The target is the DUF3572 domain-containing protein from Minwuia sp.

Target sequence: MRDERPTIMALNAVQHIAADEHLLSAFVQQAGVTPAEVRDRIMEPEFQAGVMDFIMGDEQLALDFCAAFGHPPESLKAVRRALPGAGTEYY

Starting nanobody, numbered sequentially like the target: QVQLVEYGGGSVQAGGYLRLSCVASGSLLAGLGMGWYRQAPGKERELVASITVQNKQIYADSVKGRFTISRDNAKNTVYLQMNSLKPEDTAVYYCAAELPFFGLPLYWGQGTQVTVSS

Modelled complex:
Amino acid sequence: MRDERPTIMALNAVQHIAADEHLLSAFVQQAGVTPAEVRDRIMEPEFQAGVMDFIMGDEQLALDFCAAFGHPPESLKAVRRALPGAGTEYY
Amino acid sequence: QVQLVEYGGGSVQAGGYLRLSCVASGSLLAGLGMGWYRQAPGKERELVASITVQNKQIYADSVKGRFTISRDNAKNTVYLQMNSLKPEDTAVYYCAAELPFFGLPLYWGQGTQVTVSS
């Protein structure tokens, strides 16, 4: 019943971020977390929203992520809307 | 939210083979890497083989060339083909679902015993 696409995409996103040392540093600094805290919190919808915001905050990053994991770029907004705190800018 | 069940353990003679399978319940498997770990009595649990979401295979040096990890996403199943088994491969083998680079696995199976006699 529950749509798991946002969770799966967030899981893909943290793995994409971790594969690039620069991206990981920027994410950790922005979110104020350690890598161990990422593991502990990744199943929280609010945390997933923050991960997707990081990815979607840079157009080239978002496109690179989608290409790497085979996601249609147009699906990013739909996934973000399914997560907490989306606001109207994603509708 | 992910449950993992291992199958295929047992006893074999040195030089033999076994194939382990791990069946996952839930749809999150597409978002997680999968791994096989083992723990011999009195030792720490160690990575044996891992396969990432993008199908990159990673092996412990002690099993390279003898073990092969693979996955069938349609069946939510991960396999470990174990050839040329040695007594030192004797351990409980655990399936795990994980995020590479982020520490220990998120989910573990209950384990299956593999015993290799000389």

All structures and effects on binding here are a model's best estimates, not measurements.

The first design makes L28K and L99V in the starting nanobody, our initial reference. The binder's Leu28, in CDR1, packs on target Glu4 and Thr7, and its Leu99, in CDR3, on target Leu11, Val14 and Gln15. What the pair produces is far weaker predicted binding, with no reliable placement on the target. Adding a charge at one leucine and shortening the other may both spoil nonpolar packing.

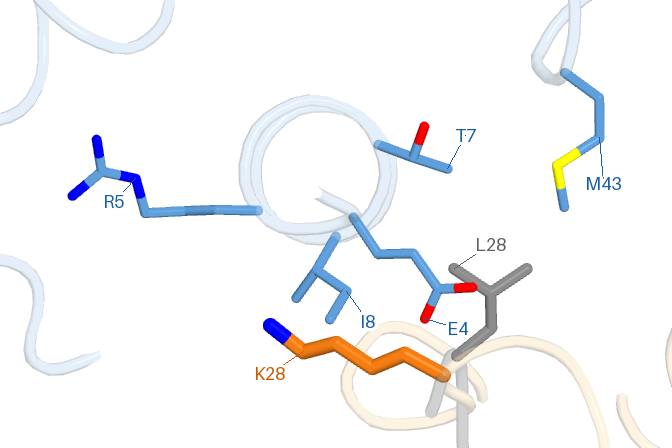
L28K overlaid on the reference pose near target Glu4, Thr7 and Ile8, with the old side chain gray, the new one orange and target residues blue. Here and below, any dashes link polar atoms that lie close in one sampled model; only those that persist from model to model count as bonds in the text.

The second design changes CDR3 with P100V and Y107P. Pro100 only grazes target Gln15, and Tyr107 target Met43. The predicted effect is a much looser hold, and the model cannot settle on a pose. Proline restricts the backbone, so removing one and adding another may reshape the loop.

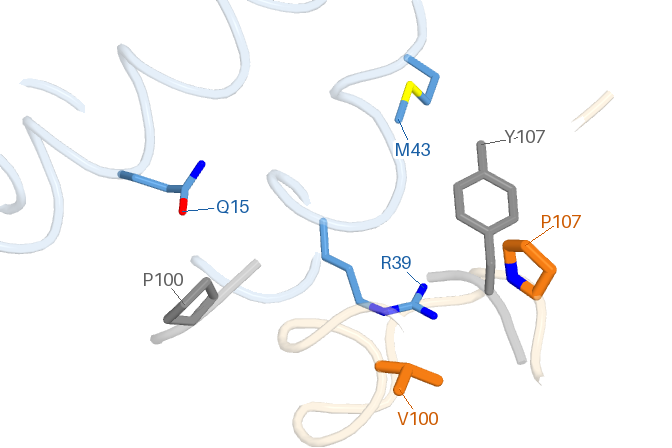
P100V and Y107P overlaid on the reference pose near target Gln15, Arg39 and Met43.

Next come G31K, V53I, Q54G and L106V. The Gly31 backbone hydrogen-bonds to target Gln15. In CDR2, Val53 and Gln54 rest on target Phe69, with Gln54 also bonding to the backbone of target Ala68, while Leu106 in CDR3 lies against target Arg39. With these substitutions, the binder is predicted to grip far worse and has no dependable pose. Glycine cannot supply the glutamine's side-chain bond, but all three loops change, so the cause is uncertain.

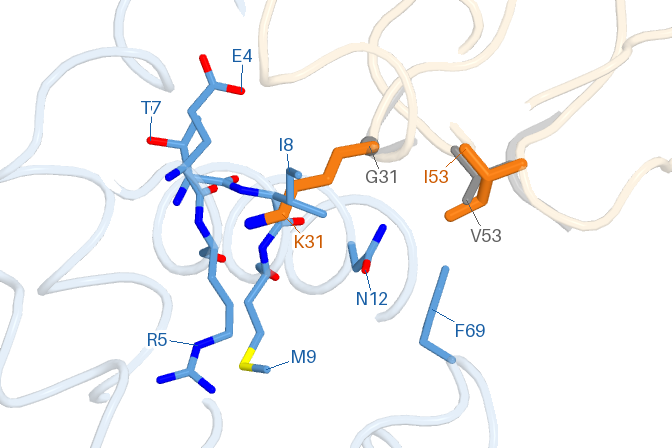
G31K and V53I overlaid on the reference pose, with target Ile8, Asn12 and Phe69.

The fourth design combines L32W, L99I, L104I and L106F. Leu32 and Leu99 share target Leu11, while Leu104 bonds through its backbone to target Arg39 and Leu106 packs against it. The outcome for predicted engagement is a large loss, with no trustworthy pose. All the replacements are hydrophobic, which suggests that size and branching matter too.

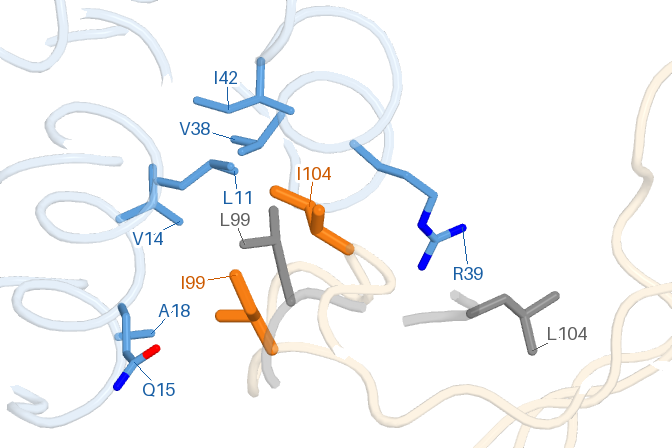
L99I and L104I near target Leu11, Val14, Gln15 and Arg39.

The fifth design carries S27T, G31R, L99V and Y107D. Ser27 hydrogen-bonds to target Glu4 and Gly31 to target Gln15, Leu99 packs on the helix bearing Gln15, and Tyr107 brushes target Met43. Predicted affinity falls sharply, and the binder's position becomes uncertain. Arginine may crowd the close backbone approach that glycine allows, and valine may not reach as far as leucine.

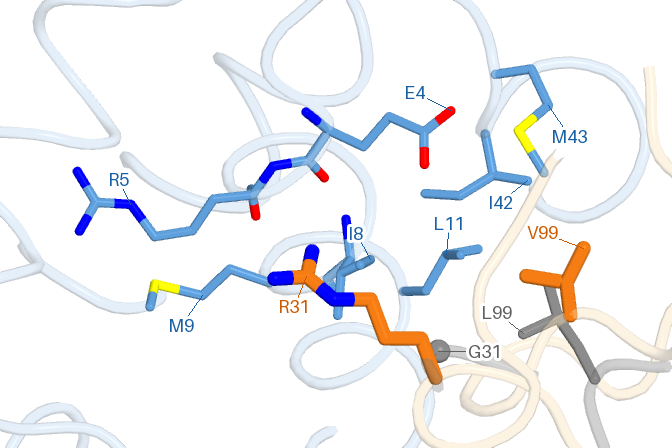
L99V and G31R overlaid on the reference pose near target Ile8, Leu11 and Ile42.

G31L, P100F and L106S follow. Gly31 bonds to target Gln15, Pro100 lightly touches it, and Leu106 covers target Arg39. Introduced together, they are a major setback for predicted binding, leaving no credible pose. Extra bulk may not fit around Gln15, and serine offers little surface for packing. The starting nanobody remains the reference.

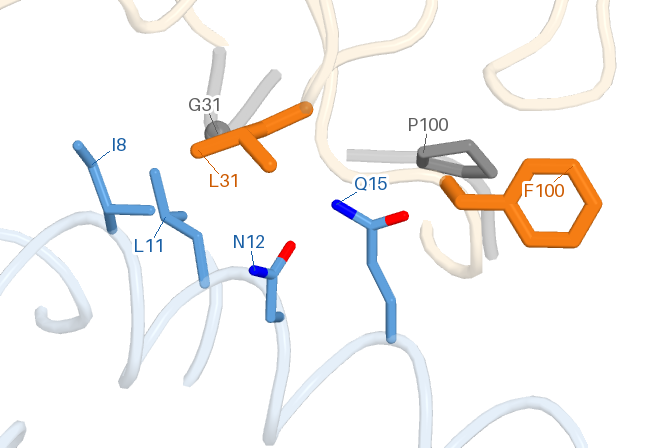
G31L and P100F near target Leu11, Asn12 and Gln15.

The seventh design makes F101V, F102Y and L104R in CDR3. Phe101 contacts target Ala18, Phe102 sits among target Val14, Ala18, Pro35 and Val38, and the Leu104 backbone bonds to target Arg39. What these substitutions produce is tighter predicted binding. Val101 still meets Ala18, and Arg104 keeps the backbone bond. Tyr102 retains the ring's contacts, reaches target Leu24 and hydrogen-bonds to the Val14 backbone. Its hydroxyl plausibly anchors the ring in this nonpolar pocket, although its contribution is not isolated. All three substitutions enter the reference.

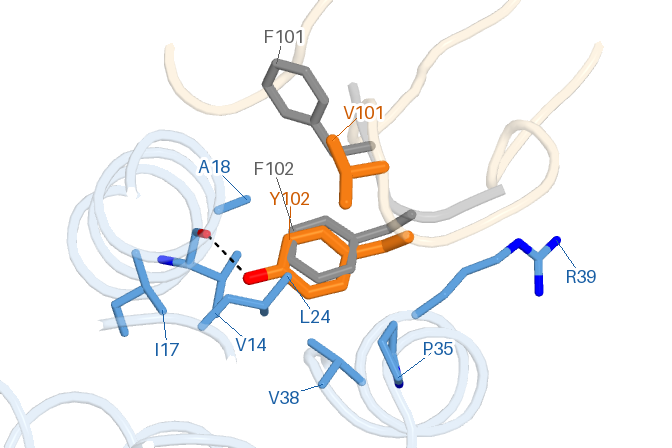
F102Y and F101V among target Val14, Ala18, Leu24, Pro35 and Val38.

The eighth design adds L32F, V53I and L106V. Leu32 contacts target Leu11, Val53 now meets target Gln15 as well as Phe69, and Leu106 rests on target Arg39. The predicted hold is far looser, with no convincing pose. These modest changes of shape may add up to a poor fit, but none can be blamed individually.

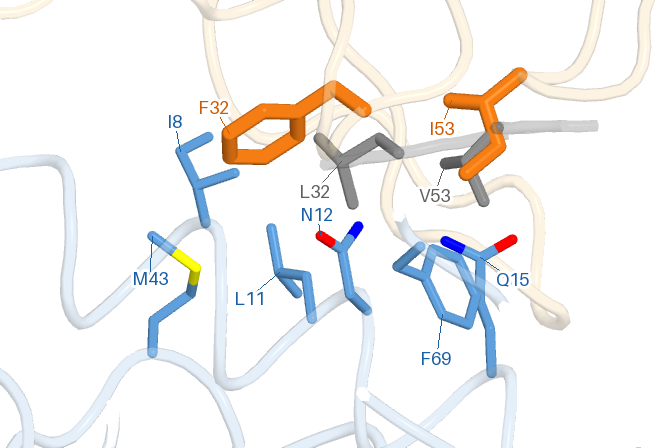
L32F and V53I near target Leu11, Gln15 and Phe69.

L28G and L106I come next, replacing the leucines against target Glu4 and Thr7 and against target Arg39. With this pair, the binder is expected to grip much worse, and it cannot be placed reliably. Glycine gives up side-chain packing and makes CDR1 more flexible, which could account for the loss.

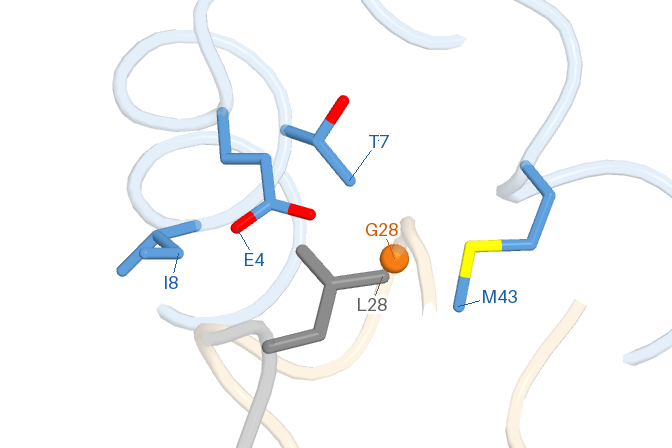
L28G overlaid on the reference pose near target Glu4, Thr7, Ile8 and Met43.

The tenth design makes Q54G, Y102F, R104L and L106V. Gln54 and Tyr102 bond to the target backbone at Ala68 and Val14 respectively, while Arg104 and Leu106 engage target Arg39. Predicted engagement suffers heavily, and no firm pose emerges. Both side-chain bonds become impossible. However, Phe102 and Leu104 were compatible with the starting pose, so suspicion falls more on Q54G and L106V.

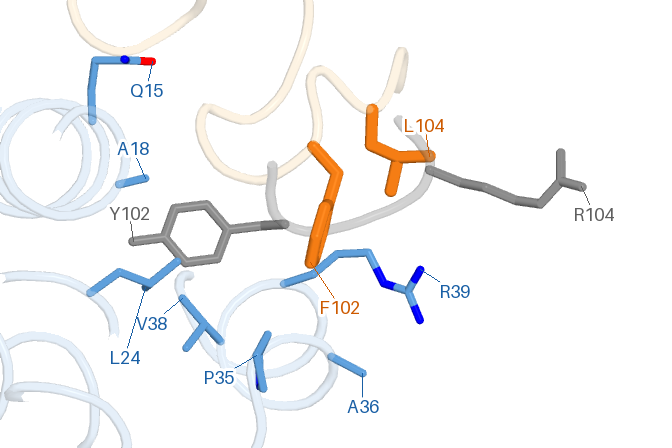
Y102F and R104L near target Ala18, Leu24, Pro35 and Arg39.

The eleventh design carries L28Y, V53L and Q54Y. Leu28 packs on target Glu4 and Thr7, Val53 and Gln54 share target Phe69, and Gln54 also bonds to target Ala68. Predicted affinity drops steeply, with the pose left undefined. Each replacement is larger, so crowding is a possible cause.

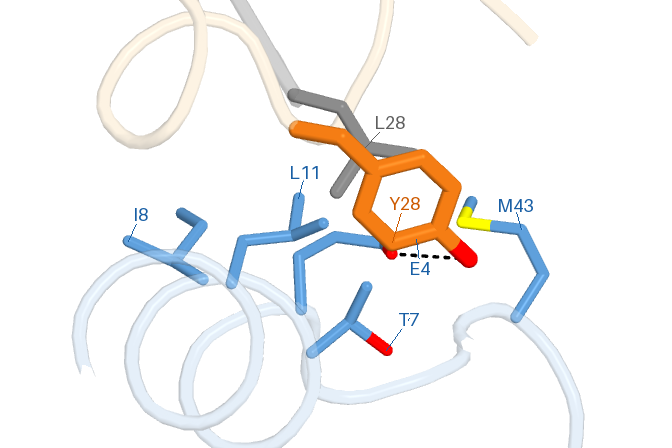
L28Y near target Glu4, Thr7, Ile8 and Leu11.

E98I and P100E alter CDR3 residues that just brush target Gln15, with Pro100 also skimming target Ala18. Together they are a severe setback for predicted binding. Both new residues still graze Gln15, but the contacts around them shift. Leu99 leaves target Leu11 and picks up target Arg39, Val53 loses Gln15, and Tyr102 loses its bond to target Val14. The original residues probably help hold the loop in shape.

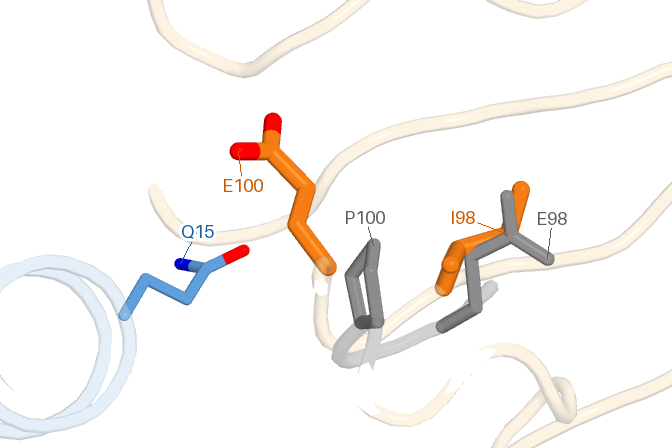
P100E and E98I beside target Gln15.

The thirteenth design combines L32M, V53I and L99W. Leu32 packs on target Leu11, Val53 on target Gln15 and Phe69, and Leu99 on target Leu11, Val14 and Gln15. What results is much weaker predicted binding and no dependable placement. Tryptophan may be too large for the leucine's site, though V53I also recurs from earlier losses.

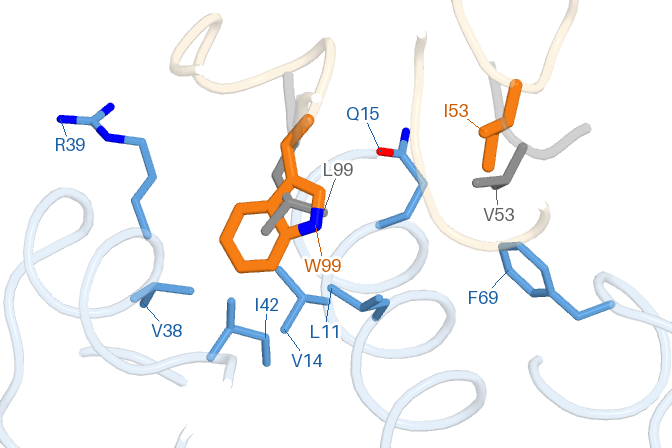
L99W and V53I near target Leu11, Val14, Gln15 and Phe69.

S27D, Y102N and P105R follow. Ser27 bonds to target Glu4, Tyr102 fills the pocket beside target Val14, and the Pro105 backbone bonds to target Arg39. The predicted hold loosens greatly, and the pose is unresolved. Asparagine cannot match an aromatic ring's packing, and the other substitutions may bring like charges together near Glu4 and Arg39.

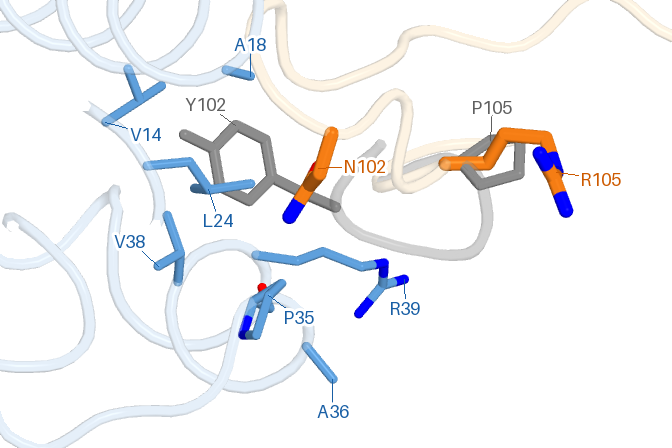
Y102N and P105R overlaid on the reference pose near target Val14, Pro35 and Arg39.

The fifteenth design makes L99F, V101A and L106T. Leu99 lies against target Leu11, Val14 and Gln15, Val101 against target Ala18, and Leu106 against target Arg39. With these, the binder's predicted grip is far worse, and no secure pose is found. Enlarging one side chain while trimming the others probably upsets the fit of CDR3.

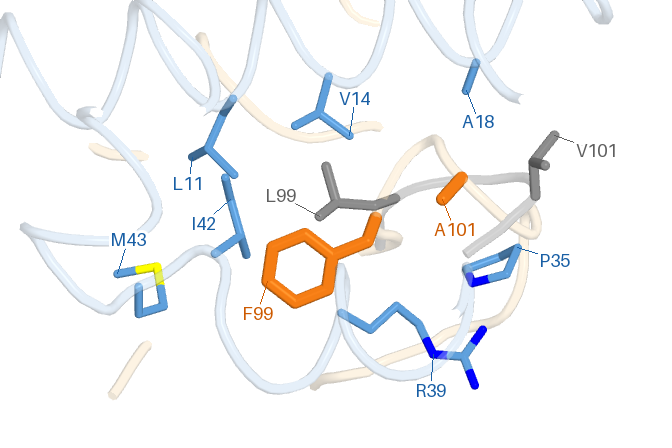
L99F and V101A near target Leu11, Val14 and Ala18.

The sixteenth design carries L29F, A30S, L32F and N55G. Leu29 and Asn55 have no consistent target partner, Ala30 skims target Ile8 and Asn12, and Leu32 packs on target Leu11. The outcome for predicted engagement is an improvement. Phe32 stays on Leu11, Ser30 keeps the light contacts, and Phe29 and Gly55 gain no steady ones. Ser27 loses its side-chain bond to target Glu4, and Val53 its contact with target Gln15. These contacts do not explain the gain, but they show that L32F, part of the eighth design's loss, can be accommodated. All four substitutions join the reference.

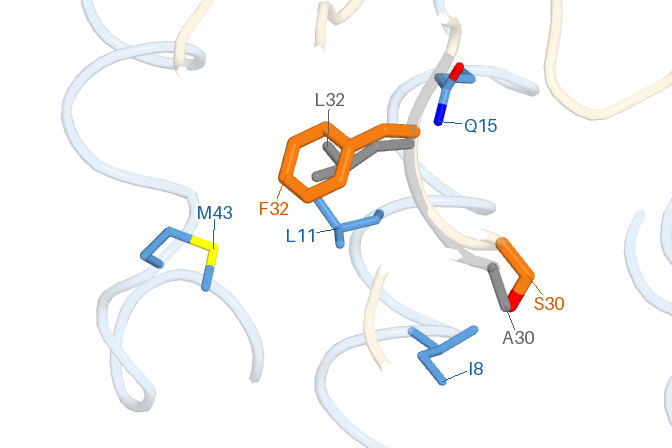
L32F and A30S near target Ile8, Leu11 and Gln15.

G26R in CDR1 and I58N in CDR2 then replace residues with no steady target contact. Predicted affinity rises. Arg26 forms a salt bridge with target Glu4, and Ser27 regains its side-chain bond there, while Leu28 loses target Thr7. Asn58 makes no lasting contact. The charge pairing is the likeliest benefit, despite the nearby positive charge of target Arg2, though G26R is not tested alone. Both substitutions are carried forward.

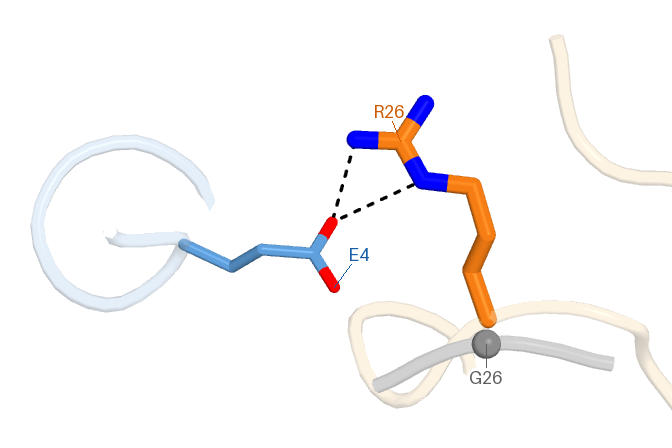
G26R beside target Glu4.

The eighteenth design makes R26D, F32L, L99F and Y107R. Arg26 pairs with target Glu4, Phe32 and Leu99 share target Leu11, and Tyr107 brushes target Met43. Introduced together, they are a large setback for predicted binding. The binder adopts a different pose, with Leu32 on target Ile8, Phe99 on Ile8 and Leu11, and Arg107 pairing with Glu4. Asp26 has no steady partner. Moving the positive charge between loops may encourage this rearrangement, and the new salt bridge does not compensate.

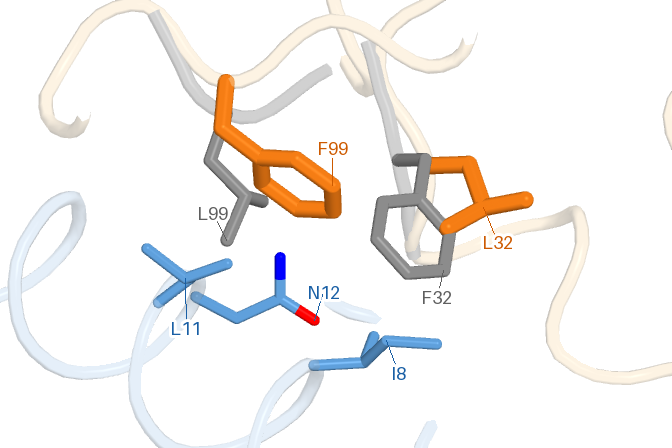
L99F and F32L near target Ile8, Leu11 and Asn12, with the reference overlaid on the new pose.

P100E, G103N and L106V come next. Pro100 grazes target Gln15 and Ala18, Gly103 just reaches target Arg39, and Leu106 packs on it. What they produce is far weaker predicted binding. Val106 keeps its contact and Glu100 still brushes Gln15, but Asn103 has no steady partner. Leu99 loses target Leu11, and Tyr102 loses both its bond and its packing with target Val14. Similar losses accompanied P100E in the twelfth design, suggesting that the proline positions its neighbors.

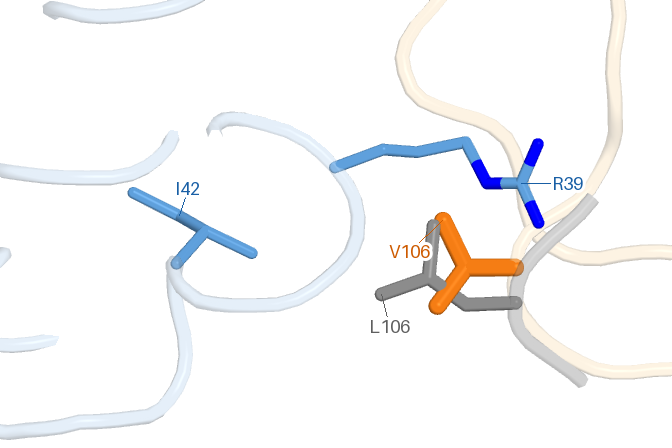
L106V beside target Arg39 and Ile42.

The best design overall is the seventeenth, which carries G26R, L29F, A30S, L32F, N55G, I58N, F101V, F102Y and L104R. It is predicted to bind far better than the starting nanobody, with a confidently modelled interface.

Final sequence: QVQLVEYGGGSVQAGGYLRLSCVASRSLFSGFGMGWYRQAPGKERELVASITVQGKQNYADSVKGRFTISRDNAKNTVYLQMNSLKPEDTAVYYCAAELPVYGRPLYWGQGTQVTVSS

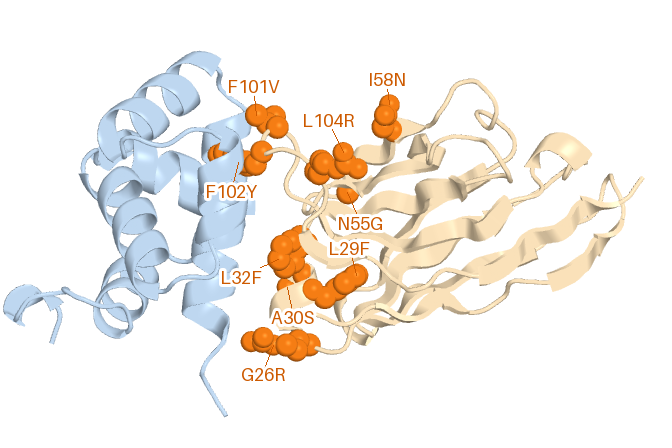
The final complex, with the target pale blue, the binder pale orange and side chains that differ from the start as orange spheres.

Against this target, the predictions favor a closely fitted hydrophobic interface secured by hydrogen bonds. In the binder's CDR3, position 102 suits tyrosine, whose ring fills the pocket around target Val14, Ala18, Leu24, Pro35 and Val38 while its hydroxyl reaches the backbone. Leucine is favored at 99, against target Leu11 and Gln15, and at 106, against target Arg39. Valine suffices at 101, and position 104 holds Arg39 through its backbone.

In CDR1, the predictions favor Arg26 and Ser27 facing target Glu4, a leucine at 28, glycine at 31 beside target Gln15, and phenylalanine or leucine at 32 on target Leu11. In CDR2, they favor Val53 and Gln54 on target Phe69, with the glutamine bonding to the backbone of target Ala68.

The predictions argue against replacing Pro100, adding a side chain at 31, reshaping Leu99, or putting acidic residues near target Glu4. Because every design changes several positions, these preferences are inferences from combinations.